Researcher: Which surface does the binder cover? The target is a DUF4258 domain-containing protein from an unclassified Acidobacteriota bacterium, possibly just one domain of it, and the binder is a nanobody.

The target sequence: MPLNPTLPEWWNWELSFTAHAELRMEQRGVTEVDVRAMLERATRYEPSVVEGRFMIHAAHQQLPWIVIVEPDVDARLLVVVTPYEVSQ

The starting nanobody: QVQLVESGGGLVQAGDSLRLSCAASGRTFSNLDLGWFRQAPGKERERVASIYAYGGSTDYADSVKGRFTISRDNAKRTLYLQMNTLKPEDTAVYYCAAEDPEGIQYWGQGTQVTVSS

The two are predicted to dock like this:
Amino acid sequence: MPLNPTLPEWWNWELSFTAHAELRMEQRGVTEVDVRAMLERATRYEPSVVEGRFMIHAAHQQLPWIVIVEPDVDARLLVVVTPYEVSQ
Amino acid sequence: QVQLVESGGGLVQAGDSLRLSCAASGRTFSNLDLGWFRQAPGKERERVASIYAYGGSTDYADSVKGRFTISRDNAKRTLYLQMNTLKPEDTAVYYCAAEDPEGIQYWGQGTQVTVSS
């Protein structure tokens, strides 16, 4: 694994998908495999409105997407809150 | 969909106060979690303050605690940031942001705040 001092400790933690997140993924036409691929290729993130959550800037089918994540430090899991396509 | 428009930015001197406003349109305002972010030249965008739906609890970055106050007026569909005792390091583009109950983020265009010494 390459060391990148600008990426956070949680960057490569195991993903967790709640039933709520899975419902949103279905509504938006992406699978868990799609989200894993988006996050594997992503290199940029920033804080979201909610403390403890982050926006991962991603791409899917050559379109810009955002994956909102929340690191669970106690479980050492990266909880997927929602993925969505960026509106023009 | 939510549209956000910031106003109230400008050029001020260190020690001055400034109040930013963010007008929201498009959907129910009262269930949005809201925040102010800023990005100084050459730096990453950072969260300044958040105010949450229902109950109105707040979070602040350490660098602004005691000087900045976030507030919201649900009837006017408006988010505010009162900035007191401004310092040159507060110079940045300030962005209004919202997160809806589905977790989708919405952003304004930004308003410039410049604090000269």

Modeller: The site spans a helical stretch with H20, R24 and R28, strand residues including M55, I68, V81, T82 and Y84, and the segment from E46 to R53, which is mostly loop. Every structure here is computed, and every gain, loss or tie is an estimate, with nothing measured. Numbering is sequential along each chain, so it follows no antibody scheme. Each step mutates the incumbent, the best design so far. At first that is the starting nanobody, which has no reliable modelled pose.

Researcher: Tell me plainly whether I104Y, in CDR3, helps or harms predicted binding.

Modeller: Neither, really. Tyrosine offers an aromatic ring and a hydroxyl in place of a branched aliphatic side chain, but the binder finds no dependable position with either. The start remains the incumbent.

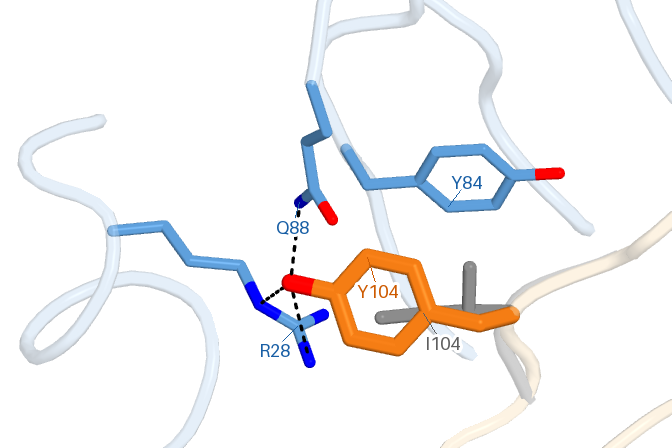
I104Y is shown with target R28, Y84 and Q88, with the old side chain gray, the new one orange and the target's residues blue. Only one of the repeated predictions is pictured each time, with dashes for its possible hydrogen bonds; the text follows the consensus of the predictions, so the two can differ.

Researcher: I'm tempted to drop L34Y, in CDR1. Would that mean missing a better binder?

Modeller: No, it is predicted to bind about the same. The tyrosine grazes the target's V49, where the leucine version has no settled pose, but that brings no clear gain and the mutation is left behind.

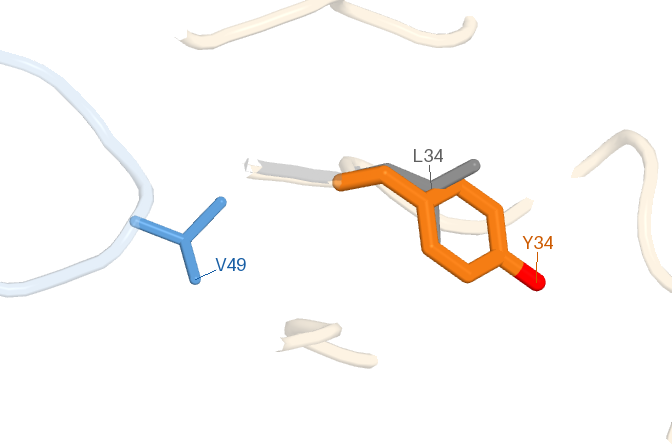
L34Y is shown with target V49.

Researcher: Does D33Y, next door in CDR1, strengthen the modelled hold on the target?

Modeller: No, predicted binding gets weaker. A short acid becomes a bulky aromatic, and neither version docks convincingly, so contacts cannot explain the decline.

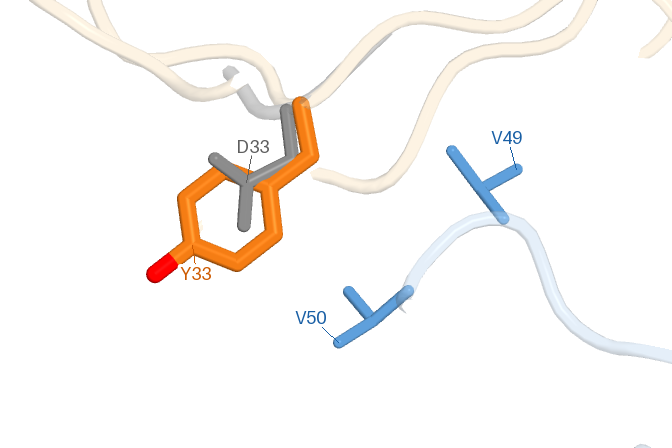
D33Y is shown with target V49 and V50.

Researcher: Is S50Q, in CDR2, worse at binding than the incumbent in the predictions?

Modeller: Yes, it is worse. Glutamine is polar like serine, but longer and more flexible. With no trustworthy pose on either side, the cause stays open.

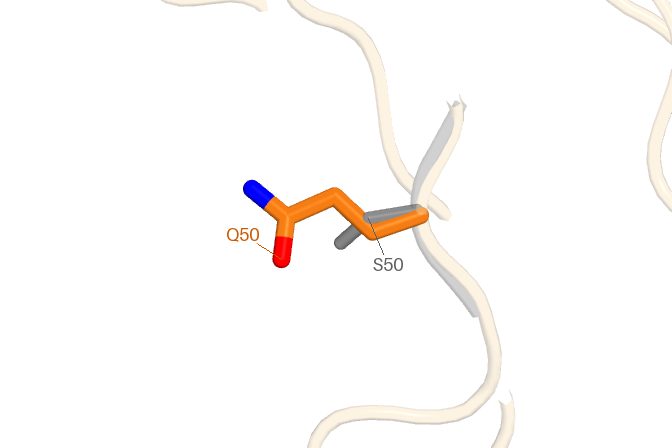
S50Q is shown with the old binder laid onto the new pose, and no target residue is near enough to be drawn.

Researcher: Choose one label for D33A: beneficial, detrimental or neutral.

Modeller: Beneficial, by prediction. The binder now takes up a pose, with its A33 lightly touching the target's V49 and V50. I infer that a small, uncharged side chain suits those valines, since aspartate is costly to shield from water. Tyrosine also removes the charge yet fares worse, so size probably matters too. The D33A design becomes the incumbent.

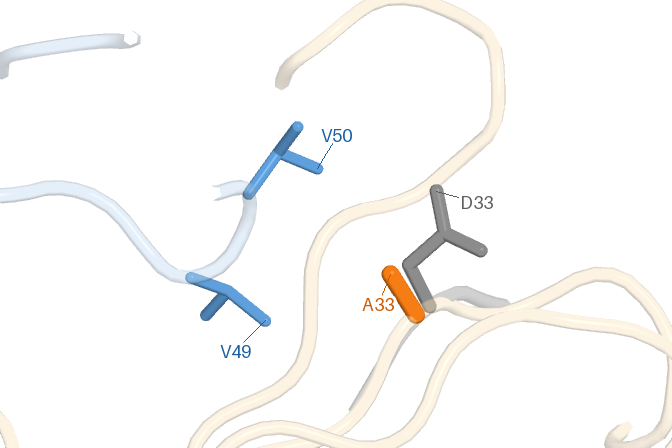
D33A is shown with target V49 and V50.

Researcher: Does A97N, at the base of CDR3, help or harm?

Modeller: It harms predicted binding greatly. The alanine just brushes the target's V49, and with asparagine the pose becomes uncertain. A larger, polar amide may fit poorly beside that valine, or may disturb the base of the loop.

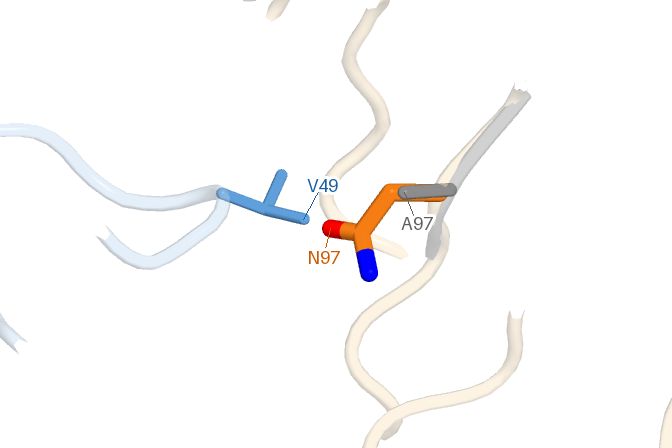
A97N is shown with target V49, with the variant laid onto the earlier design's pose.

Researcher: If I set aside G103Y, in CDR3, would I miss a better binder?

Modeller: Yes, keep it; it is predicted to bind far better. Glycine only skims the target's I68, T82 and Y84, whereas tyrosine rests against its H20, R53 and V81. A flat ring suits such neighbours, as it can lie along a histidine or an arginine while covering a valine. That probably outweighs the packing that the binder's E102 loses against target R24. The incumbent is now D33A+G103Y.

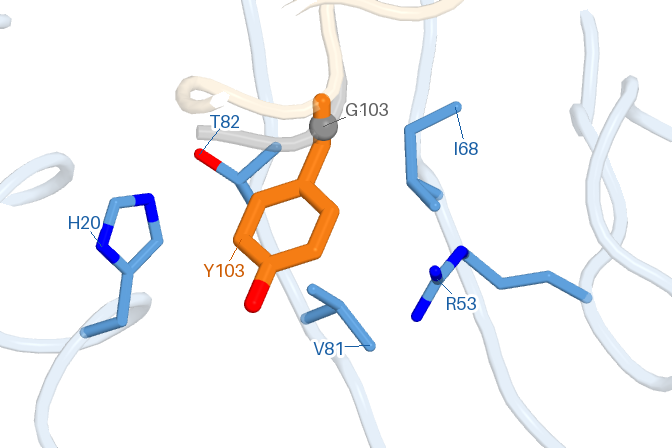
G103Y is shown with target H20, R53, I68, V81 and T82.

Researcher: Does G35D, in CDR1, strengthen the hold?

Modeller: No, computed binding gets much weaker. Glycine sits at the edge of contact with the target's V49, and the aspartate variant has no reliable pose. It adds both volume and charge near a hydrophobic side chain, and this step cannot separate the two.

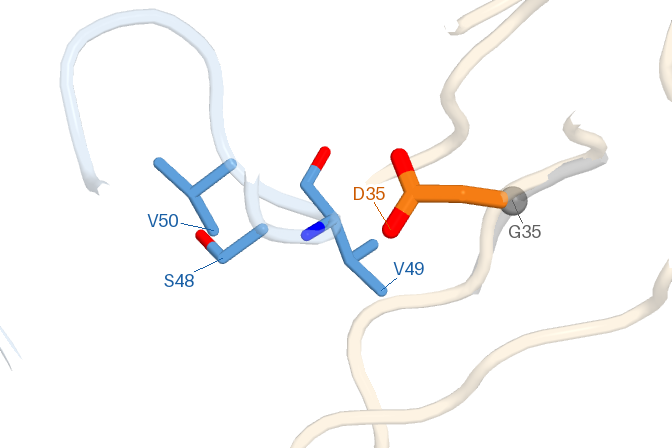
G35D is shown with target S48, V49 and V50, with the variant laid onto the earlier design's pose.

Researcher: Is E99D, in CDR3, worse than the incumbent?

Modeller: Yes, it is predicted to be far worse. The binder's glutamate lies against the target's V49 and V50 and forms a salt bridge with its R53. Aspartate keeps the charge but is one methylene shorter, and the docking is no longer convincing. Reach seems to matter, perhaps letting one side chain both cover the valines and meet the arginine.

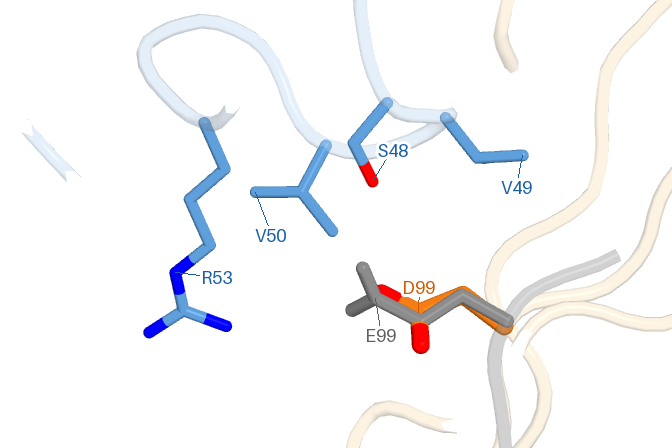
E99D is shown with target S48, V49, V50 and R53.

Researcher: Which label fits Q105W, also in CDR3: beneficial, detrimental or neutral?

Modeller: Detrimental, and heavily so in the prediction. Glutamine nestles against the target's M55 and I68, while its backbone hydrogen-bonds to target Y84. Tryptophan might seem suited to those hydrophobic neighbours, but it leaves the binder without a settled pose. The rigid double ring may be too big for the space.

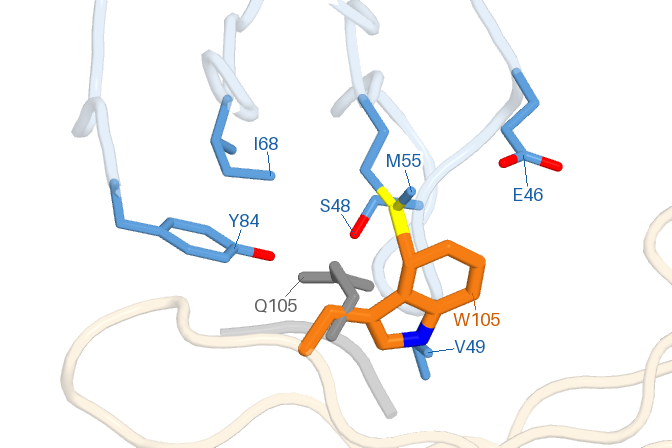
Q105W is shown with target E46, S48, V49, M55, I68 and Y84.

Researcher: Plainly, does Y103T help or harm?

Modeller: It harms modelled binding badly. The ring that lies against the target's H20, R53 and V81 is gone, and no dependable pose remains. Threonine still has a hydroxyl, but is probably too short to span those residues.

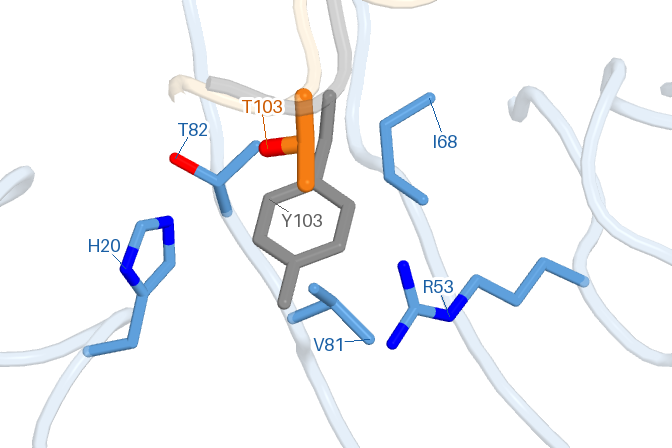
Y103T is shown with target H20, R53, I68, V81 and T82.

Researcher: Would leaving out I104L cost me a better binder?

Modeller: No, expected binding is about the same. Leucine leans on the target's Y84 just as isoleucine does, so either branching pattern seems acceptable. Elsewhere, the binder's S50 gains packing against target V49, while its E99 lets go of V49, hydrogen-bonds to target S48 and packs against R53. These shifts bring no net gain, and the incumbent keeps isoleucine.

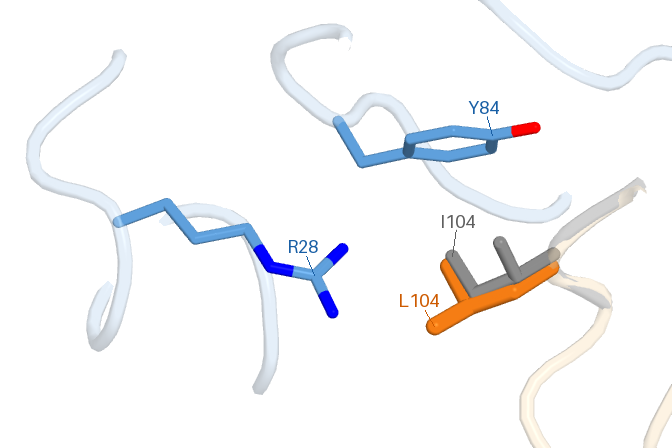
I104L is shown with target R28 and Y84.

Researcher: Does Q105D tighten the grip on the target?

Modeller: No, predicted binding drops sharply. Glutamine's contacts with the target's M55, I68 and Y84 give way to an uncertain pose. Aspartate is shorter and would bring a charge beside hydrophobic residues. Since tryptophan also fares badly, I infer that this spot prefers a neutral, flexible side chain of moderate size.

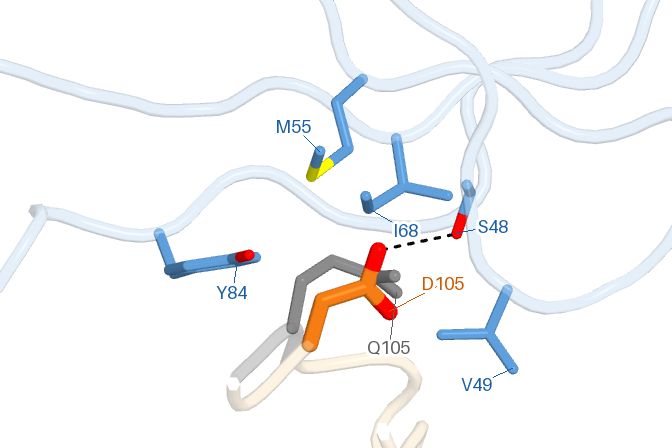
Q105D is shown with target S48, V49, M55, I68 and Y84.

Researcher: Does Y103D bind worse than the incumbent?

Modeller: Yes, it is computed to be worse, though it keeps a pose. In place of the ring's packing against target H20, R53 and V81, aspartate hydrogen-bonds to H20 and T82, rests against T82 and forms a salt bridge with R24. The backbones of the binder's P101 and E102 gain hydrogen bonds to target R24 and R28 respectively, and its D59 meets target E51.

However, the binder's E99 loses its salt bridge to target R53, Q105 comes off target I68, and W107 comes off target M55. The new polar contacts may explain why aspartate suffers less than threonine, but they apparently cannot repay those losses.

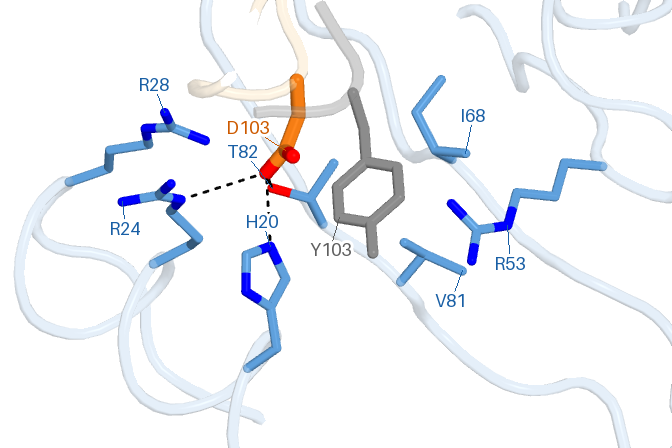
Y103D is shown with target H20, R24, R28, R53, I68, V81 and T82.

Researcher: Pick a label for Y103F: beneficial, detrimental or neutral.

Modeller: Neutral, as predicted. Phenylalanine lies against the same target residues, H20, R53 and V81. Because it lacks only the hydroxyl, the tie suggests that the ring supplies the benefit, which agrees with glycine, threonine and aspartate all faring worse. Tyrosine stays in the incumbent.

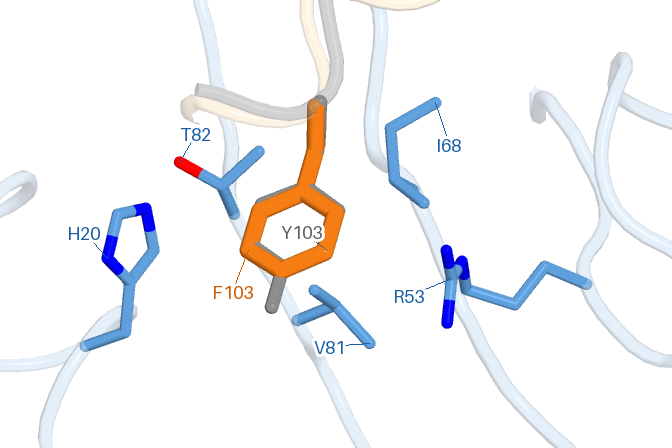
Y103F is shown with target H20, R53, I68, V81 and T82.

Researcher: Tell me whether I104P helps or harms.

Modeller: It does great harm to predicted binding. Isoleucine sits against the target's Y84, while the proline variant cannot be placed with confidence. Leucine is tolerated here, so the backbone may be the issue. Proline restricts its angles and removes an amide hydrogen, right between the binder's Y103 and Q105.

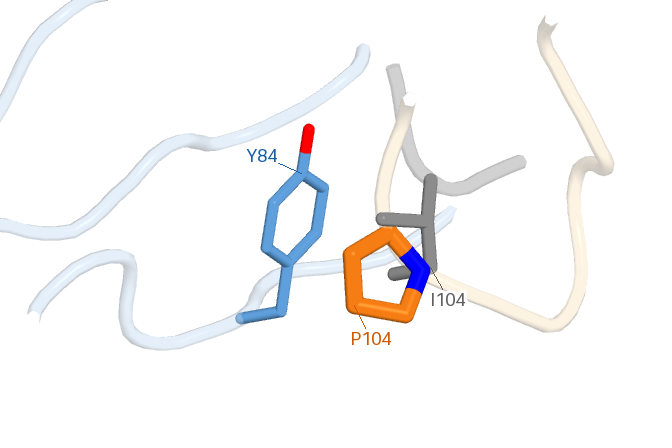
I104P is shown with target Y84.

Researcher: Suppose I drop Y52D, in CDR2. Do I miss a better binder?

Modeller: Yes, keep it; it is expected to bind better. Tyrosine rests on the target's V50 and hydrogen-bonds to the backbone of its E51, whereas aspartate makes no consistent contact, so the position's own contacts don't explain the gain.

Elsewhere, the binder's framework R47 gains hydrogen bonds to the backbone of target S48 and V49, and its Q105 settles against S48, while its S50 loses a hydrogen bond to the V49 backbone. Removing the ring may let that target loop seat better against the framework. The incumbent becomes D33A+Y52D+G103Y.

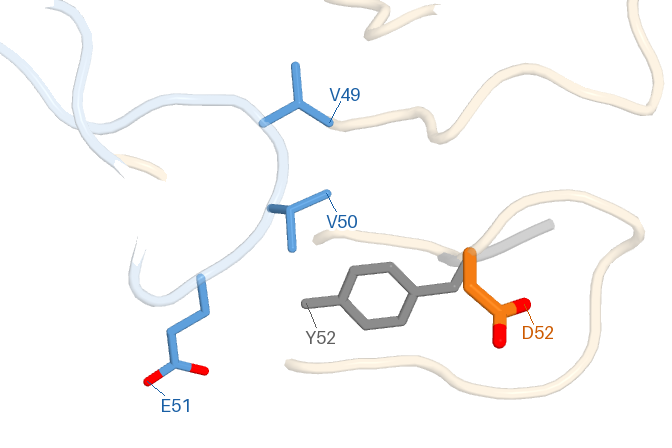
Y52D is shown with target V49, V50 and E51.

Researcher: Does E99I strengthen the hold on the target?

Modeller: No, modelled binding becomes far weaker, and the pose turns unreliable. Isoleucine could in principle suit the target's V49 and V50, which glutamate covers, but it cannot form the salt bridge to target R53. Taken with the aspartate result, this suggests that the position needs both length and charge.

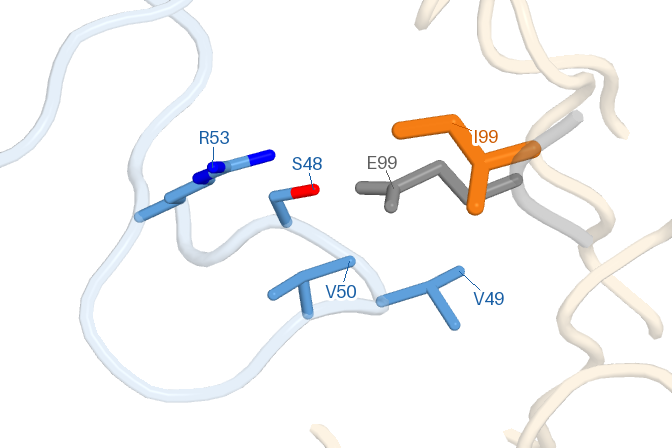
E99I is shown with target S48, V49, V50 and R53.

Researcher: Is G35F worse than the incumbent?

Modeller: Yes, far worse in the prediction. Glycine's faint touch on the target's V49 gives way to no credible pose. Since a hydrophobic ring and an acid both fare so badly, lack of room is a likelier explanation than charge, either against the target or within the nanobody.

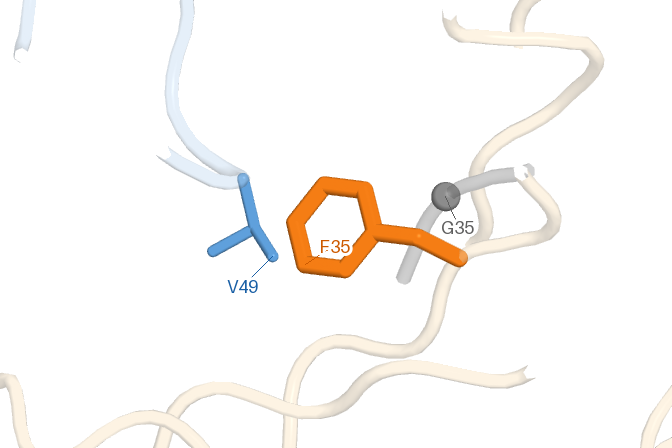
G35F is shown with target V49.

Researcher: Which design comes out best overall?

Modeller: D33A+Y52D+G103Y, which has a confidently modelled interface and is predicted to bind far better than the start.

Its sequence: QVQLVESGGGLVQAGDSLRLSCAASGRTFSNLALGWFRQAPGKERERVASIDAYGGSTDYADSVKGRFTISRDNAKRTLYLQMNTLKPEDTAVYYCAAEDPEYIQYWGQGTQVTVSS

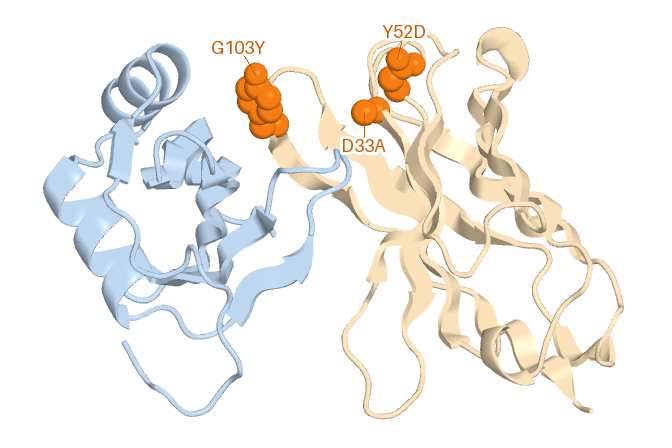
The whole final complex is shown with the target pale blue, the binder pale orange and the side chains that differ from the start as orange spheres.

Researcher: So what does this target want from a binder?

Modeller: The predictions favor an interface carried largely by CDR3. They call for an aromatic ring at binder position 103, tyrosine or phenylalanine, against target H20, R53 and V81. Glutamate at 99 covers target V49 and V50 and pairs with R53. Isoleucine or leucine at 104 meets target Y84, and glutamine at 105 fits against target S48, M55 and I68. Near the target's V49, small residues are preferred: alanine at 33 and 97, and glycine at 35. At 52, aspartate is favored over tyrosine, apparently for indirect reasons.

Other modelled contacts are untested by mutation. The binder's E102 forms salt bridges with target R24 and R28. In the framework, F37 packs against target P47 and V49, R45 pairs with target E46, R47 bonds to the target's loop backbone, and W107 covers target M55. The binder's D59 sits near target E51, a possible repulsion.

The predictions argue against bulk or charge near the target's V49 at binder positions 33 and 35, asparagine at 97, a shorter or uncharged residue at 99, losing the ring at 103, proline at 104, and tryptophan or aspartate at 105.